# Antibody substitutions at the surface of a Turicibacter ferredoxin-domain protein

Target, a (2Fe-2S) ferredoxin domain-containing protein from Turicibacter: MKTLEELEQIRKRTLDDLHLRRLDQAPVKVVVGMGTCGIASGAREVLKAFVHEVNQQGLMNVMITQSGEFEVCGNEPVVEIFDHLGKTTYLQMNEEKAKHVVLEHLMNGKVVSEFTEDSTSI

Starting antibody Fv: VH: QVQLQQPGAELVMPGASVKLSCKASGYTFTNLFMHWVKQRPGEGLEWIGEISPYFGSTNDNQKFKGKATLTVDKSSSTAYMQLSSLTSEDSAVYYCARNLPNGNTGRILGYWGQGTSVTVSS VL: DIQMTQSPSSLSASLGGKVTITCKASQDINRLLAWYQHKPGKGPRLLIHYASRLEPGIPSRFSGSGSGRDYSFSISNLEPVDIATYYCLQSYKRLTFGAGTKLELK

Residues were numbered sequentially along each chain, not by an antibody scheme. All structures and binding outcomes described here were computed, and none was measured.

The site centred on the target helix carrying K99, H100, L103, E104, M107 and N108. Heavy-chain F33, Y54 and F55 lay against it, while heavy-chain N31, F33 and N99 hydrogen-bonded to target N108. The light chain reached the target loops at D24 and at H84 and L85. Each mutant was compared with its parent, the best design up to that point.

## The helix end around target N108

Heavy-chain F33W came out far behind in the prediction. The phenylalanine had rested against target E104, N108 and K110, with its backbone hydrogen-bonded to N108, whereas the mutant could not be placed reliably on the target. The larger indole probably did not fit this space.

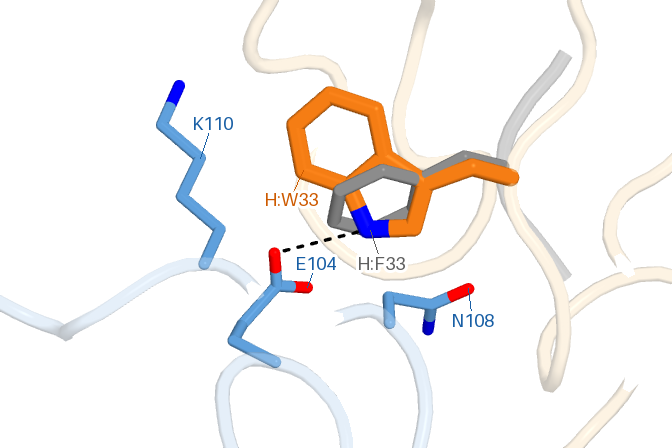
Heavy-chain F33W beside target E104, N108 and K110, with the old side chain gray, the new one orange and target residues blue. Only one of the repeated predictions is pictured each time, with dashes for its possible hydrogen bonds; some don't hold up in repeat predictions, and the text doesn't count them.

Heavy-chain L32G+L100F also fell far behind in the prediction, with no dependable binding mode. Both leucines had only grazed target M107, and L32 also grazed target N108. Lost contacts therefore explained little, although either substitution could have disturbed the shape of its loop.

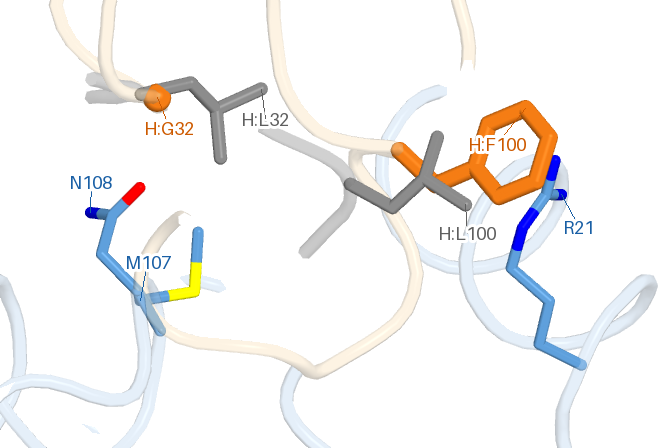
Heavy-chain L32G+L100F laid onto the parent's pose, with target R21, M107 and N108.

The prediction put heavy-chain N99Q+G106S+Y111K behind the parent. N99 had hydrogen-bonded to both the backbone and the side chain of target N108, and the longer glutamine lost the side-chain bond. The antibody shifted, and heavy-chain N104 left target V28. Positions 106 and 111 had no stable contact before or after, making the displaced amide a plausible but unisolated cause.

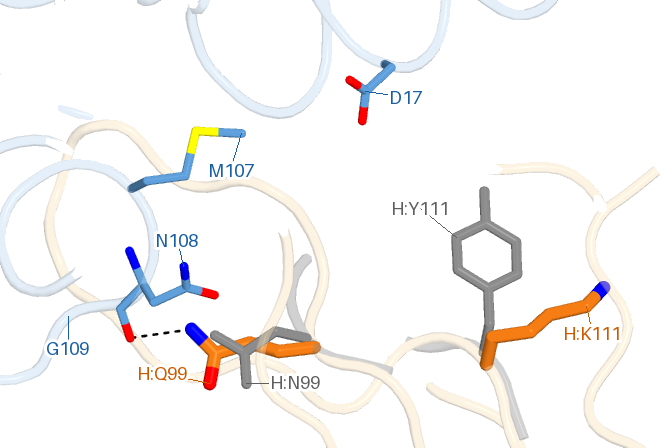
Heavy-chain N99Q+Y111K with target D17, M107, N108 and G109.

## The flank around target R21

Light-chain E55W+Y92F came out about level in the prediction. The tryptophan reached target D16 and L20, where glutamate had made no lasting contact, and F92 lay on target L85 as the tyrosine had. Heavy-chain N102 also met target L20, and light-chain P56 met target H19. The extra contact brought no net benefit, so the starting design remained the parent.

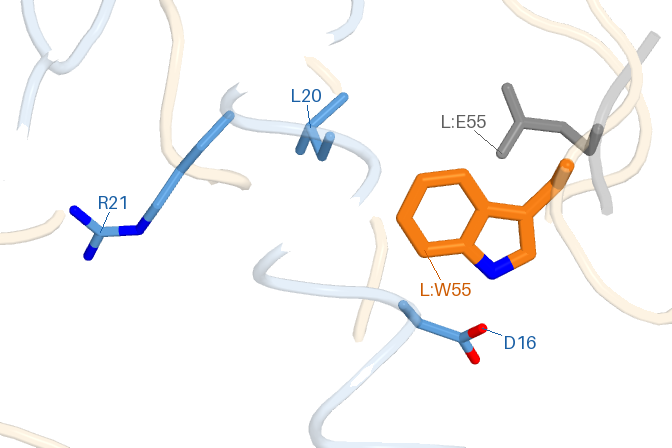
Light-chain E55W with target D16, L20 and R21.

Heavy-chain N102G+R107Q+I108V came out ahead in the prediction and became the parent. G102 gave up a hydrogen bond to target Q25, kept the backbone pairing with target M107 and bonded to target R21, which V108 now also touched. Q107 only brushed target G109, against which the arginine had packed. Elsewhere, heavy-chain E50 gained a salt bridge to target K110, and heavy-chain L32 settled on target M107. Smaller side chains may have let the loop seat better, but no single substitution could be credited.

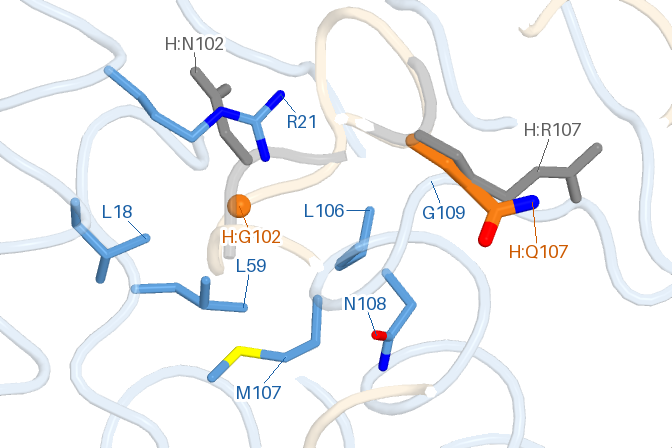
Heavy-chain N102G+R107Q with target L18, R21, L59 and L106 to G109.

Light-chain R53E moved ahead in the prediction and was carried forward. The arginine had formed a salt bridge with target D24, whereas the glutamate had no consistent partner, and heavy-chain P101, G102 and T105 lost hydrogen bonds to target R21. These contacts did not explain the gain. A negative charge may have better suited a target loop bearing R21 and R22.

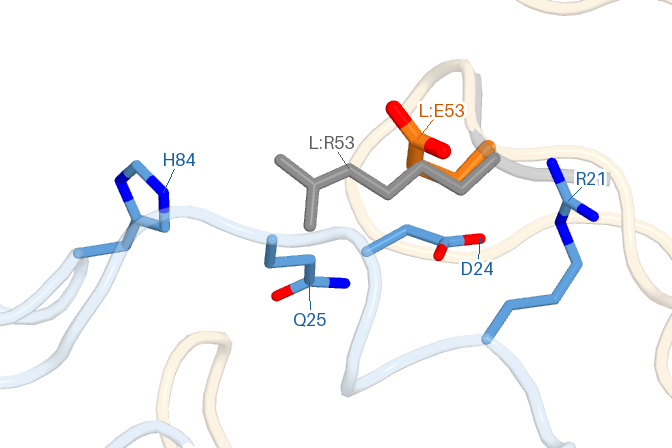
Light-chain R53E with target R21, D24, Q25 and H84.

## The central helix and the target H84 loop

Heavy-chain F33Y+N99L ended up behind in the prediction. Y33 kept the ring's contacts and added a hydrogen bond to target E104, but L99 could only lean against target N108, to which the asparagine had hydrogen-bonded. Backbone pairings of heavy-chain G103 with target L106 and heavy-chain N104 with target H84 also disappeared. These polar losses plausibly outweighed the new bond.

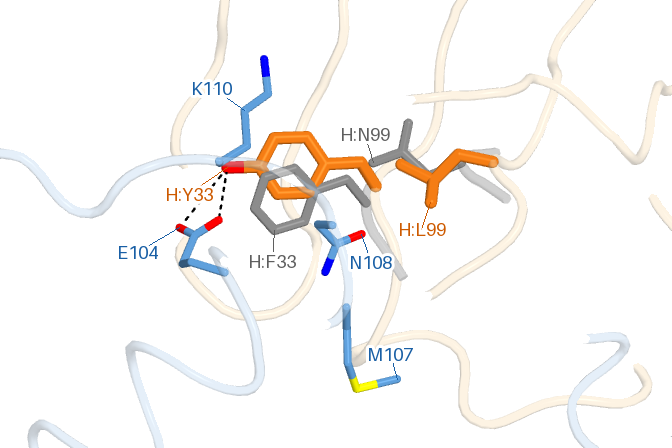
Heavy-chain F33Y+N99L with target E104, M107, N108 and K110.

Heavy-chain N99Y+P101G with light-chain L32Y came out far behind in the prediction. Y99 touched target N108 without hydrogen bonding, G101 lost the proline's packing on target M107, and light-chain Y32 left target L85. The antibody moved, breaking the backbone pairings of heavy-chain G102 and G103 with target M107 and L106. A bulky ring combined with a more flexible loop may have unseated the binder from the helix end.

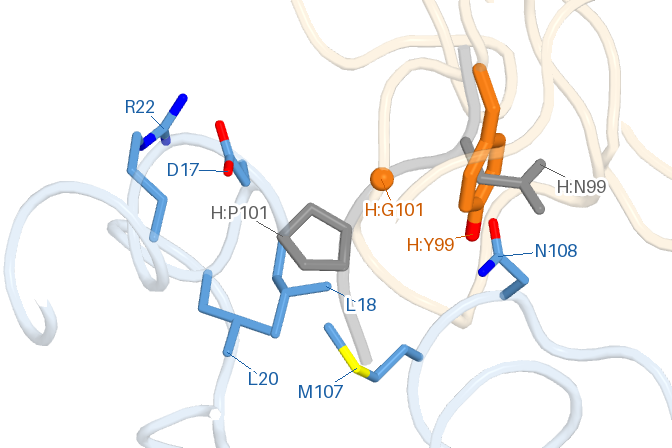
Heavy-chain N99Y+P101G with target D17, L18, L20, R22, M107 and N108.

The prediction left light-chain Y50L+L54I far behind. Y50 had both packed against and hydrogen-bonded to target H84, and leucine retained only the packing. Position 54 had no regular contact in either form, and heavy-chain P101 gained contact with target L18. Loss of the tyrosine's ring and hydroxyl was the likelier cause, though the visible change was modest for so large a drop.

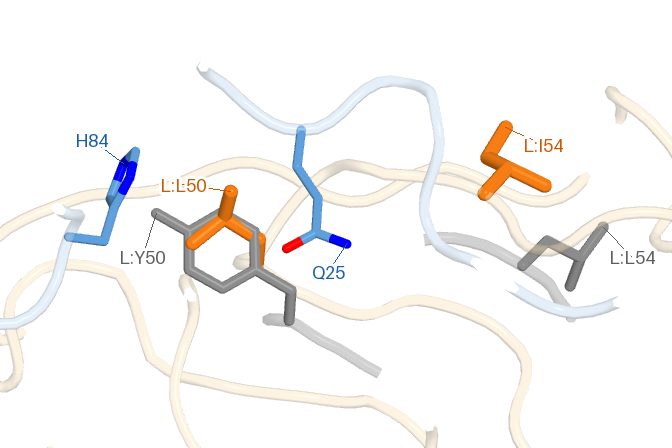
Light-chain Y50L+L54I with target Q25 and H84.

## The target's N-terminal helix

Heavy-chain T28Y with light-chain E55L fell behind in the prediction. Y28 reached target I10, where threonine had had no stable partner. L55 skimmed target L20 and R22 instead of R21. Heavy-chain V2 also met target R13, and the backbones of heavy-chain L100 and P101 bonded to target R21. These added contacts did not account for the decline, which may have reflected the removal of a negative charge near the target's arginines.

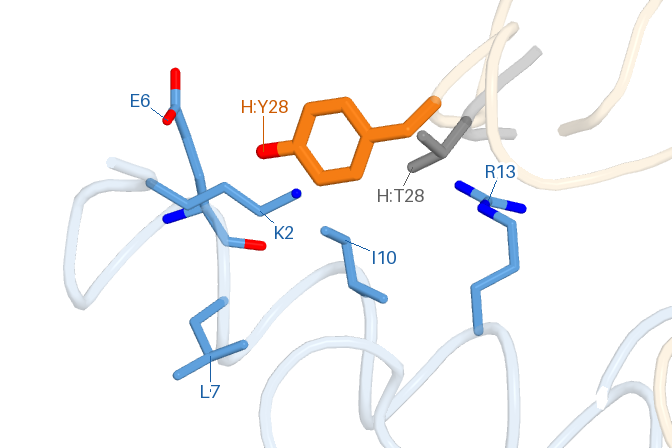
Heavy-chain T28Y with target K2, E6, L7, I10 and R13.

## The heavy-chain loops along target K99 to M107

Heavy-chain Y54F+G103A with light-chain L32A came out behind in the prediction. F54 still lay on target K99 and L103 but lacked the hydroxyl that had bonded to K99. A103 lost the backbone pairing with target L106, perhaps because that turn needed glycine's freedom. The antibody shifted, and the shorter light-chain A32 scarcely reached target L85, so every substitution had weakened a contact.

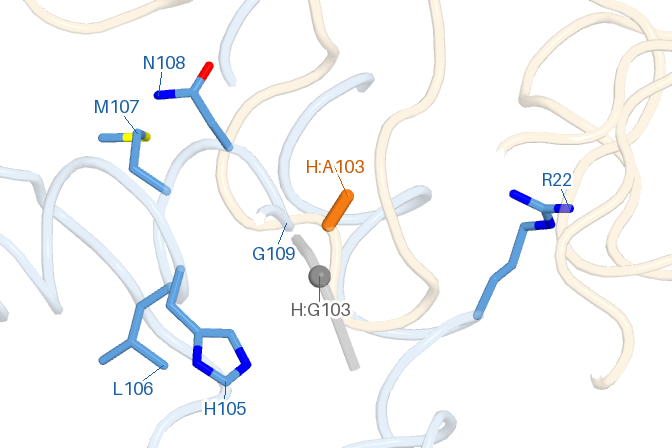
Heavy-chain G103A with target R22 and H105 to G109.

Heavy-chain F33N+G102N likewise finished behind in the prediction. N33 held on to target N108 but lost the ring's contacts with target E104 and K110. N102 preserved the backbone pairing with target M107 and added a hydrogen bond to target N61. The missing aromatic surface seemed the more likely cause.

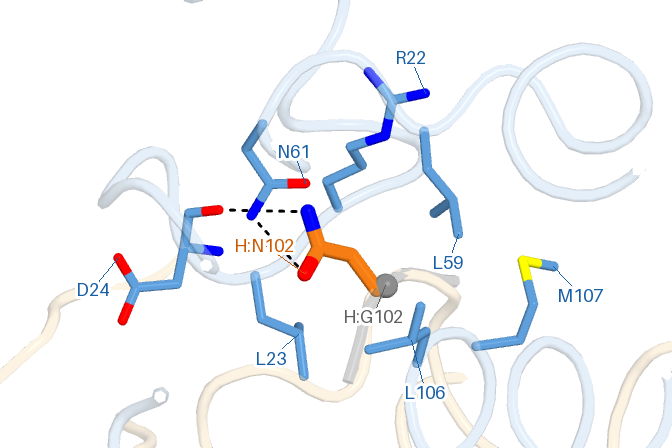
Heavy-chain G102N with target R22 to D24, L59, N61, L106 and M107.

The prediction placed heavy-chain S52L+T105G ahead, and this mutant became the parent. L52 packed against target E104, which serine had hardly reached, while G105 gave up the threonine's contact with target H84. As the antibody shifted, heavy-chain N31, E50 and F55 gained packing on target L103, K110 and K99, respectively. Heavy-chain F55 left target E104, and heavy-chain N104 lost its packing on target V28 and its backbone pairing with target H84. Fuller coverage of the helix may have outweighed these losses, although neither substitution was tested alone.

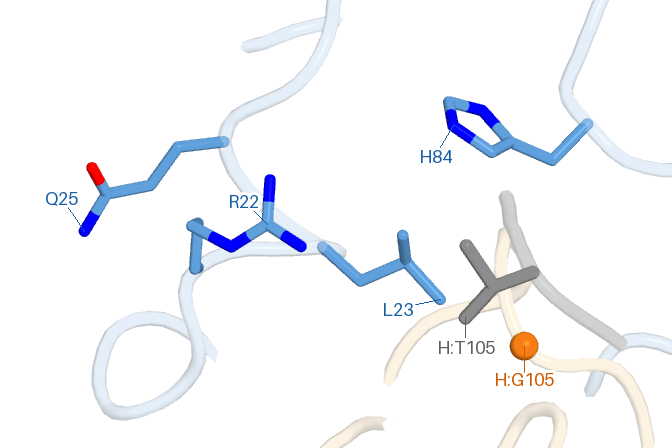
Heavy-chain T105G with target R22, L23, Q25 and H84.

Heavy-chain G102N on its own came out about level in the prediction and was not retained. The asparagine kept the backbone pairing with target M107 and added hydrogen bonds to target D24 and N61, while heavy-chain R98 and P101 lost hold of target D17. Gains and losses apparently cancelled, which supported attributing the F33N+G102N result mainly to position 33.

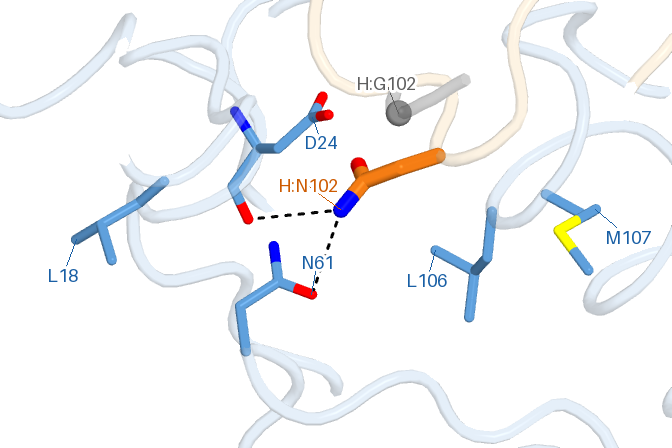
Heavy-chain G102N with target L18, D24, N61, L106 and M107.

Heavy-chain G102D dropped far behind in the prediction. The aspartate found no stable partner, and the backbone pairing with target M107 was lost. In the altered pose, heavy-chain L32 left target M107, and heavy-chain R98 lost its salt bridge with target D17, although new hydrogen bonds formed to that residue. Because the similarly sized asparagine was tolerated, charge was the probable cause, perhaps through repulsion from target D24 or the carbonyls at the helix end.

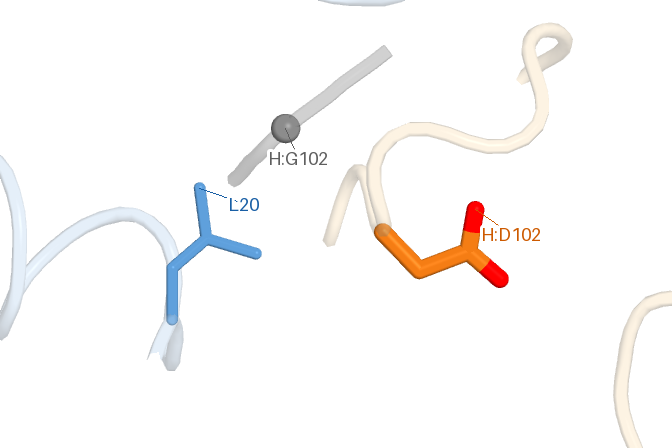
Heavy-chain G102D with target L20, with the parent laid onto the mutant's pose.

Heavy-chain Y54S+N99G came out far behind in the prediction as well. S54 lost the tyrosine's grip on target K99 and only brushed target L103, and G99 no longer bonded to target N108. The antibody shifted, and heavy-chain G102 lost its pairing with target M107. Trimming both side chains probably removed anchors at separate points along the helix.

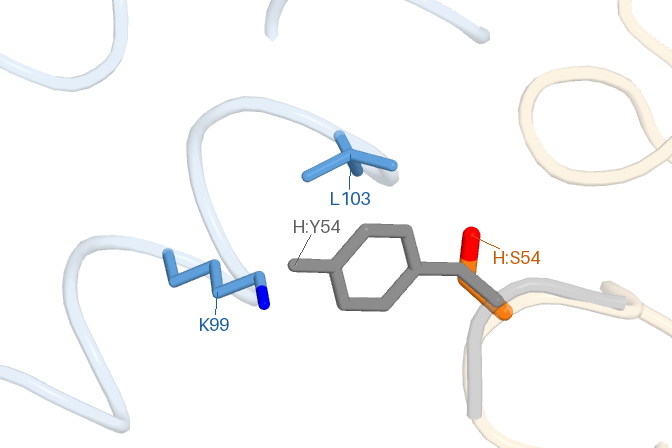
Heavy-chain Y54S with target K99 and L103.

## The whole interface

The best design carried heavy-chain S52L+N102G+T105G+R107Q+I108V and light-chain R53E, and it came out far ahead of the starting antibody in the prediction.

Its sequence was: VH: QVQLQQPGAELVMPGASVKLSCKASGYTFTNLFMHWVKQRPGEGLEWIGEILPYFGSTNDNQKFKGKATLTVDKSSSTAYMQLSSLTSEDSAVYYCARNLPGGNGGQVLGYWGQGTSVTVSS VL: DIQMTQSPSSLSASLGGKVTITCKASQDINRLLAWYQHKPGKGPRLLIHYASELEPGIPSRFSGSGSGRDYSFSISNLEPVDIATYYCLQSYKRLTFGAGTKLELK

In its confidently modelled interface, the heavy chain covered the central helix and also reached target T14, D17 and L18. Light-chain E53 and E55 formed salt bridges with target R22 and R21, respectively, consistent with a preference for negative charge there.

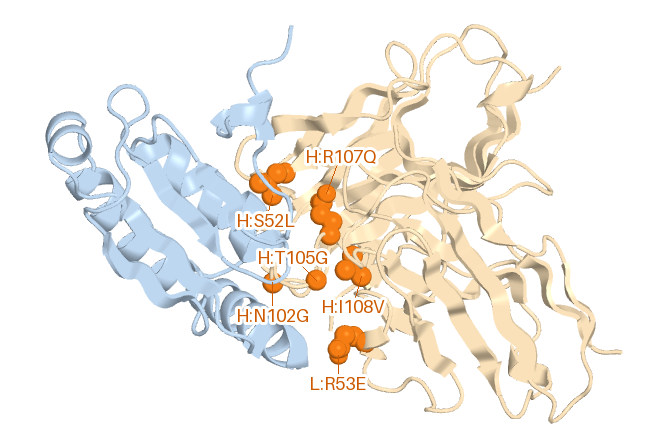
The whole final complex, with the target pale blue, the binder pale orange and side chains that differ from the start as orange spheres.

Along the target helix from K99 to N108, the predictions favored aromatic and aliphatic cover from heavy-chain F33, L52, Y54 and F55, with heavy-chain E50 paired to the adjacent target K110. At the helix end, they favored the short amide of heavy-chain N99 on target N108, and backbone pairing of heavy-chain G102 and G103 with target M107 and L106. Every mutant that replaced heavy-chain Y54, N99 or G103 fell behind, though always alongside other substitutions. On the light chain, the preferred residues were tyrosine at position 50 against target H84 and glutamates facing target R21 and R22.

The clearest things to avoid were tryptophan at heavy-chain position 33 and aspartate at heavy-chain position 102, where glycine and asparagine both served. Large aromatics added at the rim made new contacts, but the mutants carrying them gained nothing in predicted binding.